The target is a bacterial rhodanese-related sulfurtransferase.

Target sequence: MLRERIKQMDLDFFAAGGPKIGLDAFLELWKKGEAILLDVRFEEEVELFKVGFGINIPLYKLPENLERLPKDKLIVTFCPEKVRATLAYSYLVSEGFENVKVLSASPSDIIAKVKPGFIKKLKEEKE

Starting nanobody, numbered sequentially along the chain: EVQLVESGGGVVQPGGSLRLSCVASRITVSYYDMAWYRQTPGNQRDWLATIESDGTLKYADSVKGRFTVSRDNAKNTVYLQMNSLRPEDTALYYCRDNTLDYWGQGTLVTVSS

Modelled complex:
Amino acid sequence: MLRERIKQMDLDFFAAGGPKIGLDAFLELWKKGEAILLDVRFEEEVELFKVGFGINIPLYKLPENLERLPKDKLIVTFCPEKVRATLAYSYLVSEGFENVKVLSASPSDIIAKVKPGFIKKLKEEKE
Amino acid sequence: EVQLVESGGGVVQPGGSLRLSCVASRITVSYYDMAWYRQTPGNQRDWLATIESDGTLKYADSVKGRFTVSRDNAKNTVYLQMNSLRPEDTALYYCRDNTLDYWGQGTLVTVSS
């Protein structure tokens, strides 16, 4: 699974966008219940700044916690600088998750999006 | 379900121009990386152009300077403007959501005298 996916990651693959998903696309799918965020930061980081939108499983704990992840939704991996998120992506693919992407947004992008106006629209869409 | 519907294909003479359209349903095209590909019989689909969600434009060398990808967010539509068409541009042209890996059904372009 991972071997075959890597073979397809040529220049055209990355020029077409690669394995990433942007914040607006993620939020659109999350609002529909079709995607969750997998925050692979340490719990200590999350206690200082919670991101939301899904579940926190630190990268090193991921092998023992795969059963906490839905198999019928897009799993979007997240960390501040993408290194841990990219490793989580590769690991999940190796474990048979086919529906995985890496969030291309930074923590500051998320903060800039989640403002009162966004929250108000989210409440209106749920009603 | 996500649907991508291409249109605007047809027969055109060498040196001519065509504009292809790709209308999307159930997604907002500006949030995703959207791309155009083409395929000739017996060959793999070739990547041509991408418009990324942030507006970044990328082109394959074979079409750079002749083709332009753009979008109209109000119509939820992605376009491929094809100028200076050549017989080797004859192909089935596909729109793709490269973020979610959805494909349209294709629109045929024939460049013939």

All structures and outcomes here come from computational prediction and have not been tested experimentally.

## Mutant 1: T99V

With T99V in CDR3, the starting design is predicted to be far outperformed as a binder. Valine keeps threonine's branched shape and its packing against target Ile21, but trades the hydroxyl for a methyl, which probably suits that nonpolar neighbor.

The backbone hydrogen bond to target Lys101 passes from binder position 99 to Asn98, which lets go of target Ala16. The binder's Asp33 and Trp47 gain packing against target Gly17 and Ala16, respectively. This mutant becomes the parent, the design on which the next substitution is made.

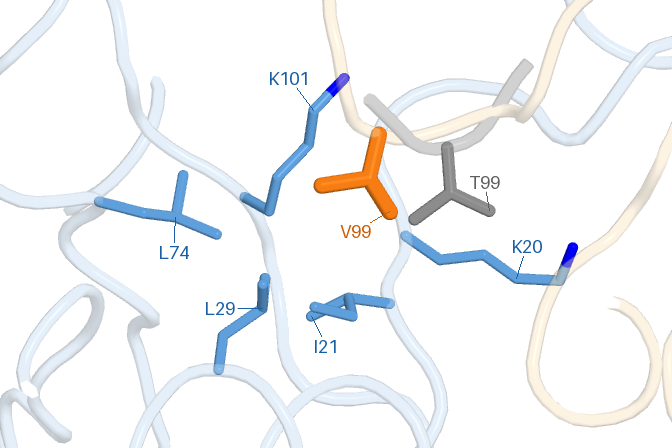
T99V near target Ile21 and Lys101, with the old side chain in gray, the new one in orange and target residues in blue. Only one of the repeated predictions is pictured each time, with dashes for its possible hydrogen bonds; the discussion ignores those that don't recur across predictions.

## Mutant 2: N98L

What N98L produces in CDR3 is much weaker predicted binding. The parent's Asn98 hydrogen-bonds to the backbone of target Lys20 and, through its own backbone, to target Lys101. Leucine loses both bonds and rests against target Ala16.

The binder's Asp33 also loses its salt bridge to Lys20, and Thr50 its bond to the backbone of target Ala15. Asparagine seems to support a polar network that leucine cannot maintain.

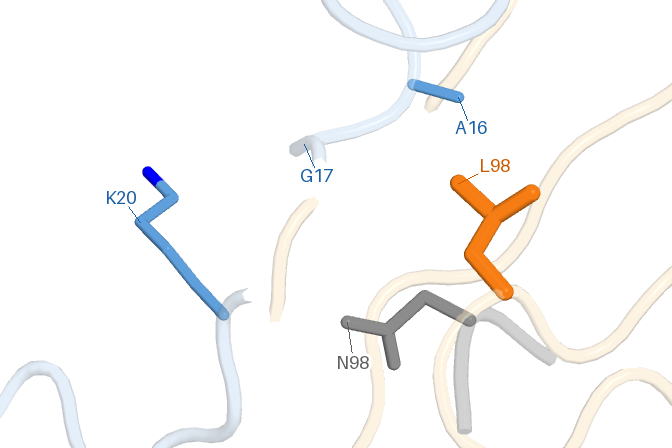
N98L beside target Ala16, Gly17 and Lys20.

## Mutant 3: D33T

Think of D33T, in CDR1, as a downgrade to predicted binding. The parent's Asp33 lies against target Gly17 and forms a salt bridge with target Lys20. Threonine only grazes target Ala16 and Gly17, and the lost charge pairing is the likely cost.

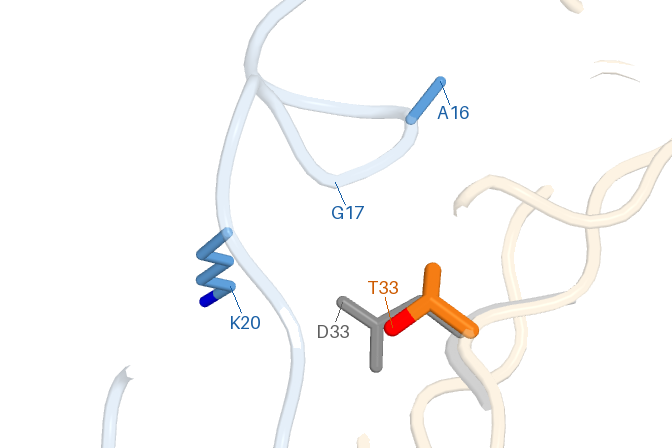
D33T with target Ala16, Gly17 and Lys20.

## Mutant 4: D33E

If D33E goes ahead, the parent is expected to remain the better binder by far. Glutamate keeps the negative charge, yet the model can no longer place the nanobody with confidence. Charge alone appears insufficient: an extra methylene may spoil the fit between target Gly17 and Lys20 that aspartate achieves.

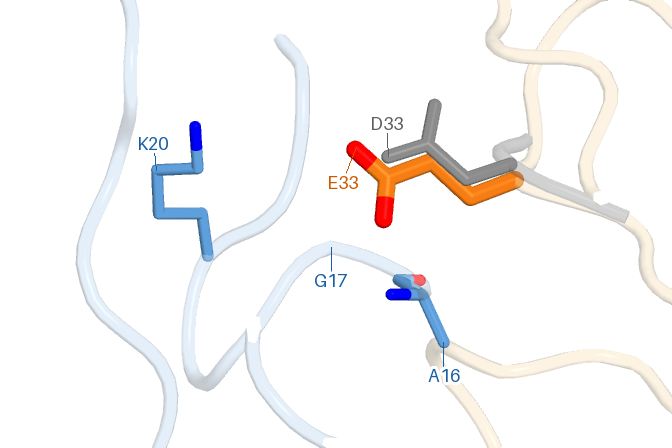
D33E and target Ala16, Gly17 and Lys20.

## Mutant 5: V99I

V99I produces weaker binding in the prediction. Isoleucine keeps valine's contact with target Ile21, and the larger side chain also reaches target Lys101. Touching more of the target brings no benefit here, perhaps because valine already fills the available space.

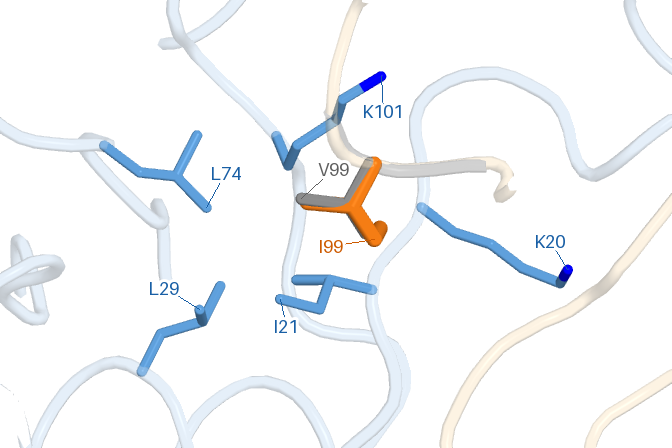
V99I among target Ile21, Leu29, Leu74 and Lys101.

## Mutant 6: T28P

Count T28P, in CDR1, as a large downgrade to modelled binding. The binder's Thr28 hydrogen-bonds to target Glu28 through both its backbone and its side chain. Proline has neither a backbone NH nor a hydroxyl to donate, and it constrains the loop. Any of these could explain why no reliable binding position emerges.

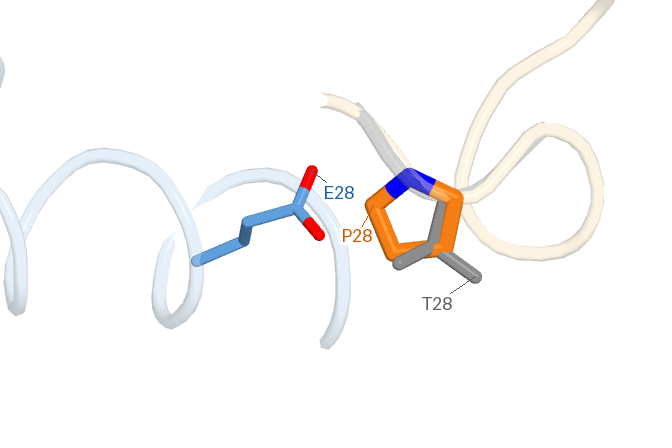
T28P, laid onto the parent's pose, next to target Glu28.

## Mutant 7: T28H

If T28H is made, the parent is predicted to stay the better binder. Histidine preserves both kinds of hydrogen bond to target Glu28 and adds packing against it, so the contacts do not explain the decline. The compact threonine may simply suit the loop better.

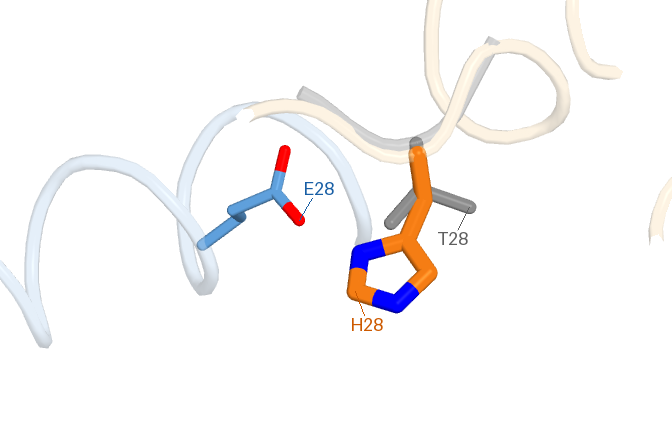
T28H next to target Glu28.

## Mutant 8: D101N

What D101N produces in CDR3 is tighter predicted binding. The binder's Asp101 formed a salt bridge with target Lys101 in the starting design, but it has no stable contact in the current parent, and neither does asparagine. Removing a negative charge might help indirectly, though the contacts offer no explanation. T99V+D101N becomes the parent.

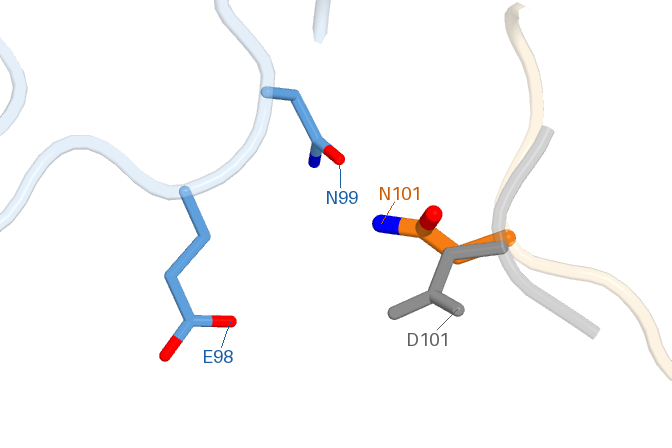
D101N at binder position 101, shown with target Glu98 and Asn99.

## Mutant 9: Y32S

Think of Y32S, in CDR1, as a major downgrade to expected binding. The parent's Tyr32 packs against Ala25 and hydrogen-bonds to Glu28, both on a target helix. With serine, the model finds no convincing arrangement of the complex. Serine retains a hydroxyl but presumably needs the ring's reach and surface to do either job.

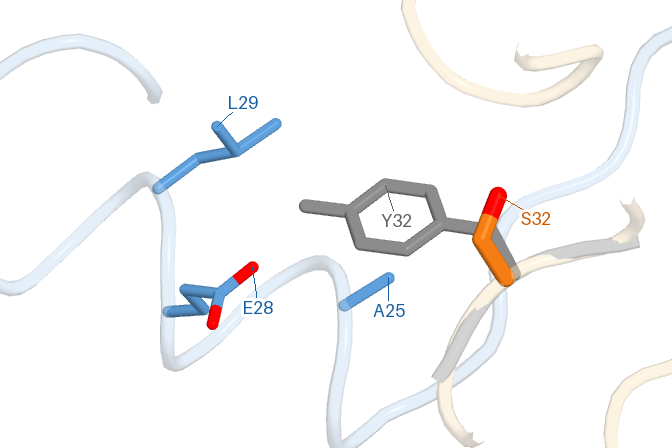
Y32S, overlaid on the parent's pose, with target Ala25, Glu28 and Leu29.

## Mutant 10: N98Q

With N98Q, the parent remains much the better binder in the model. Glutamine keeps the backbone bond to target Lys101, but its longer side chain packs against target Ala16 and bonds to that residue's backbone instead of Lys20's.

The binder's Leu100 gains contact with target Leu29, while Asp33 loses target Gly17 and Thr50 loses its bond to target Ala15. The amide apparently has to sit at asparagine's length.

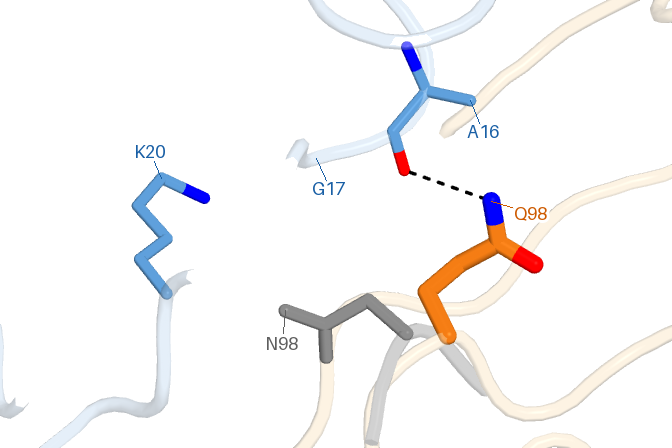
N98Q beside target Ala16, Gly17 and Lys20.

## Mutant 11: N98D

N98D yields far weaker predicted binding, and the nanobody's placement becomes uncertain. Aspartate matches asparagine in size but cannot donate a side-chain hydrogen bond, which may be what the backbone of target Lys20 requires. Together with the leucine and glutamine mutants, this suggests that both length and polar chemistry matter.

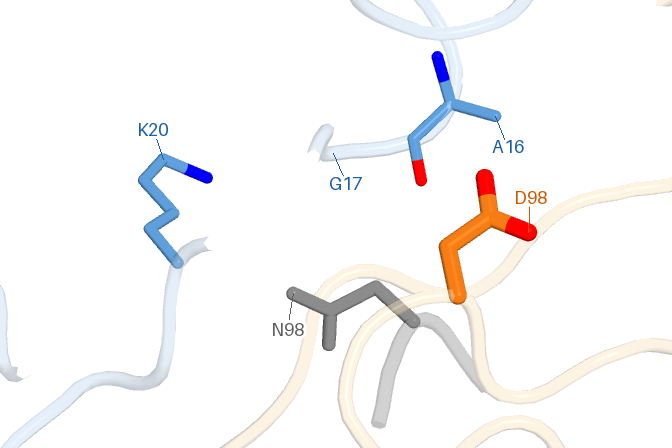
N98D, superimposed on the parent's pose, with target Ala16, Gly17 and Lys20.

## Mutant 12: D33G

Read D33G as a steep downgrade to computed binding. Glycine makes no lasting contact, giving up both the packing against target Gly17 and the salt bridge to target Lys20.

The binder's Asn98 also shifts from the Lys20 backbone to target Ala16, Trp47 loses Ala16, and Leu100 picks up target Leu29. Asp33 may therefore help hold its neighbors in position.

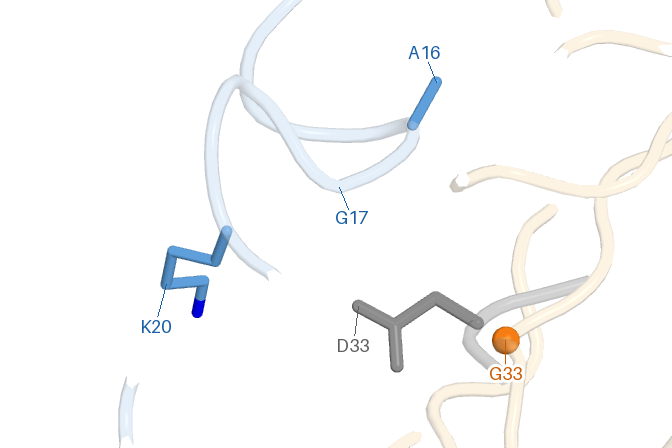
D33G with target Ala16, Gly17 and Lys20.

## Mutant 13: Y31L

If Y31L goes ahead in CDR1, the parent is expected to bind better than the mutant. Leucine touches the same helix residues as tyrosine: target Asp24, Ala25 and Glu28. The contacts leave the difference unexplained, but a broad ring with a polar tip may cover this partly acidic surface better.

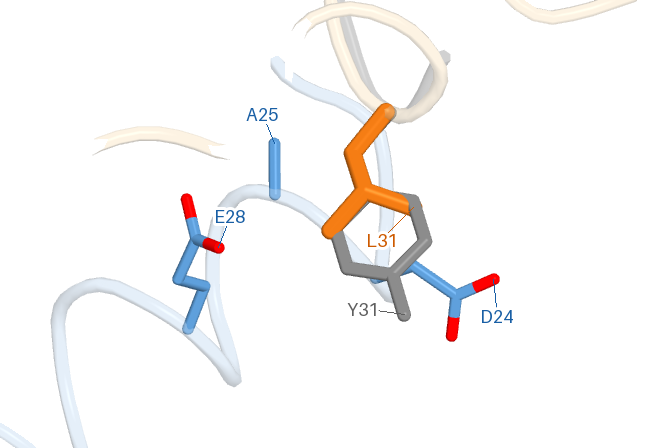
Y31L against target Asp24, Ala25 and Glu28.

## Mutant 14: D33N

What D33N produces is much weaker modelled binding. Asparagine has nearly aspartate's shape, but it forms no salt bridge with target Lys20 and only brushes target Ala16 and Gly17. The binder's Leu100 gains target Leu29 without making up the loss. Set beside D33E, this implies that the position needs negative charge and short reach together.

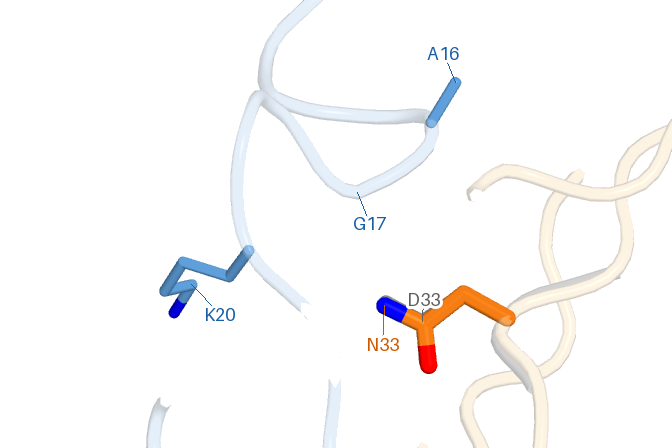
D33N near target Ala16, Gly17 and Lys20.

## Mutant 15: V99M

Think of V99M as a large downgrade to predicted binding. Methionine still meets target Ile21, as valine does, and extends to target Leu74 and Lys101. Its long, flexible chain probably fits less neatly than valine's compact branch, despite reaching more neighbors.

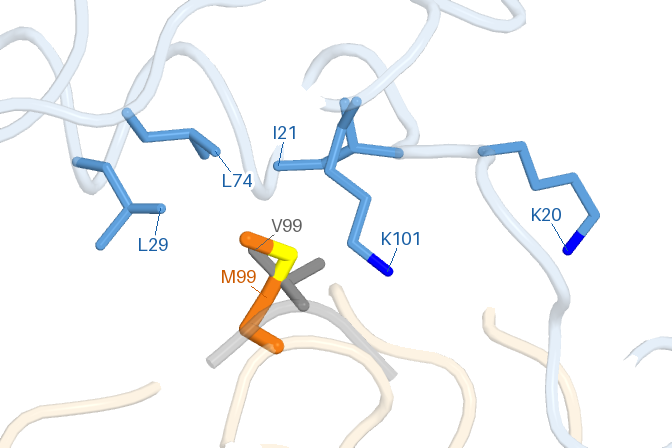
V99M among target Ile21, Leu74 and Lys101.

## Mutant 16: V99L

With V99L, the parent is computed to be the far better binder. Leucine adds target Leu29 and Lys101 to the existing Ile21 contact. Isoleucine, which is the same size, cost less, suggesting that this site prefers branching close to the backbone as well as a small side chain.

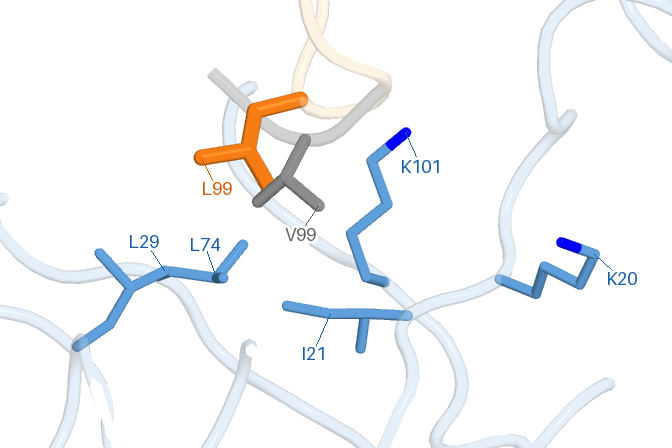
V99L among target Ile21, Leu29 and Lys101.

## Mutant 17: Y31I

Y31I produces much weaker binding in the prediction. Isoleucine retains tyrosine's contacts with target Asp24, Ala25 and Glu28, but the interface changes elsewhere. The binder's Asp33 loses target Gly17, Asn98 loses its bond to the backbone of target Lys20, and Leu100 gains target Leu29. Branching near the backbone may disturb CDR1, which could explain why isoleucine costs more than leucine here.

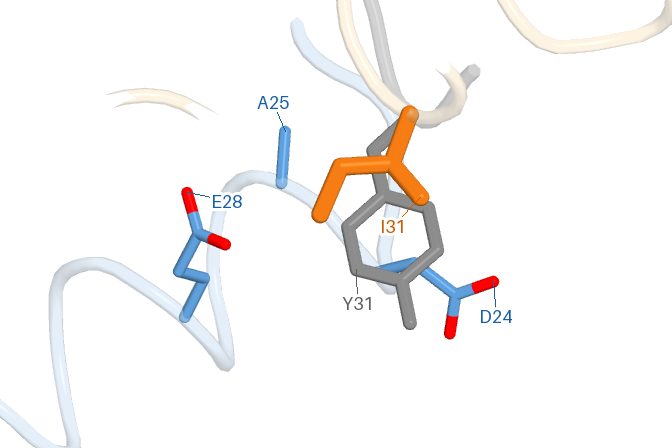
Y31I against target Asp24, Ala25 and Glu28.

## What this target wants

The best design is T99V+D101N. It has a confidently modelled interface and is predicted to bind far better than the starting nanobody.

Final sequence: EVQLVESGGGVVQPGGSLRLSCVASRITVSYYDMAWYRQTPGNQRDWLATIESDGTLKYADSVKGRFTVSRDNAKNTVYLQMNSLRPEDTALYYCRDNVLNYWGQGTLVTVSS

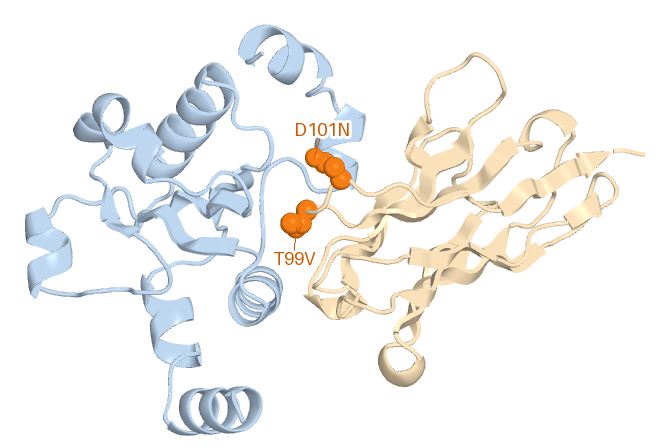
The final complex, with the target in pale blue, the binder in pale orange and the side chains that differ from the start as orange spheres.

Along the target helix bearing Asp24, Ala25 and Glu28, the predictions favor tyrosines at binder positions 31 and 32 and a hydrogen-bonding threonine at 28. Around target Lys20, they favor two short polar side chains on the binder: Asp33 for the salt bridge and Asn98 for a bond to the target backbone. Against target Ile21, they favor the small, branched, nonpolar Val99. Neutral asparagine is preferred to aspartate at binder position 101, for reasons that remain unclear.

The binder's Ala35, Trp47, Thr50 and Lys58 cover the patch formed by target Asp12, Ala15 and Ala16, and the backbone of Arg26 bonds to target Lys32. These positions were not varied, so their preferences are unknown.

The predictions argue against changing length or charge at binder positions 33 and 98, enlarging 99, removing the rings at 31 or 32, and placing proline or histidine at 28. On this surface they favor a close fit of shape and chemistry over simply touching more residues.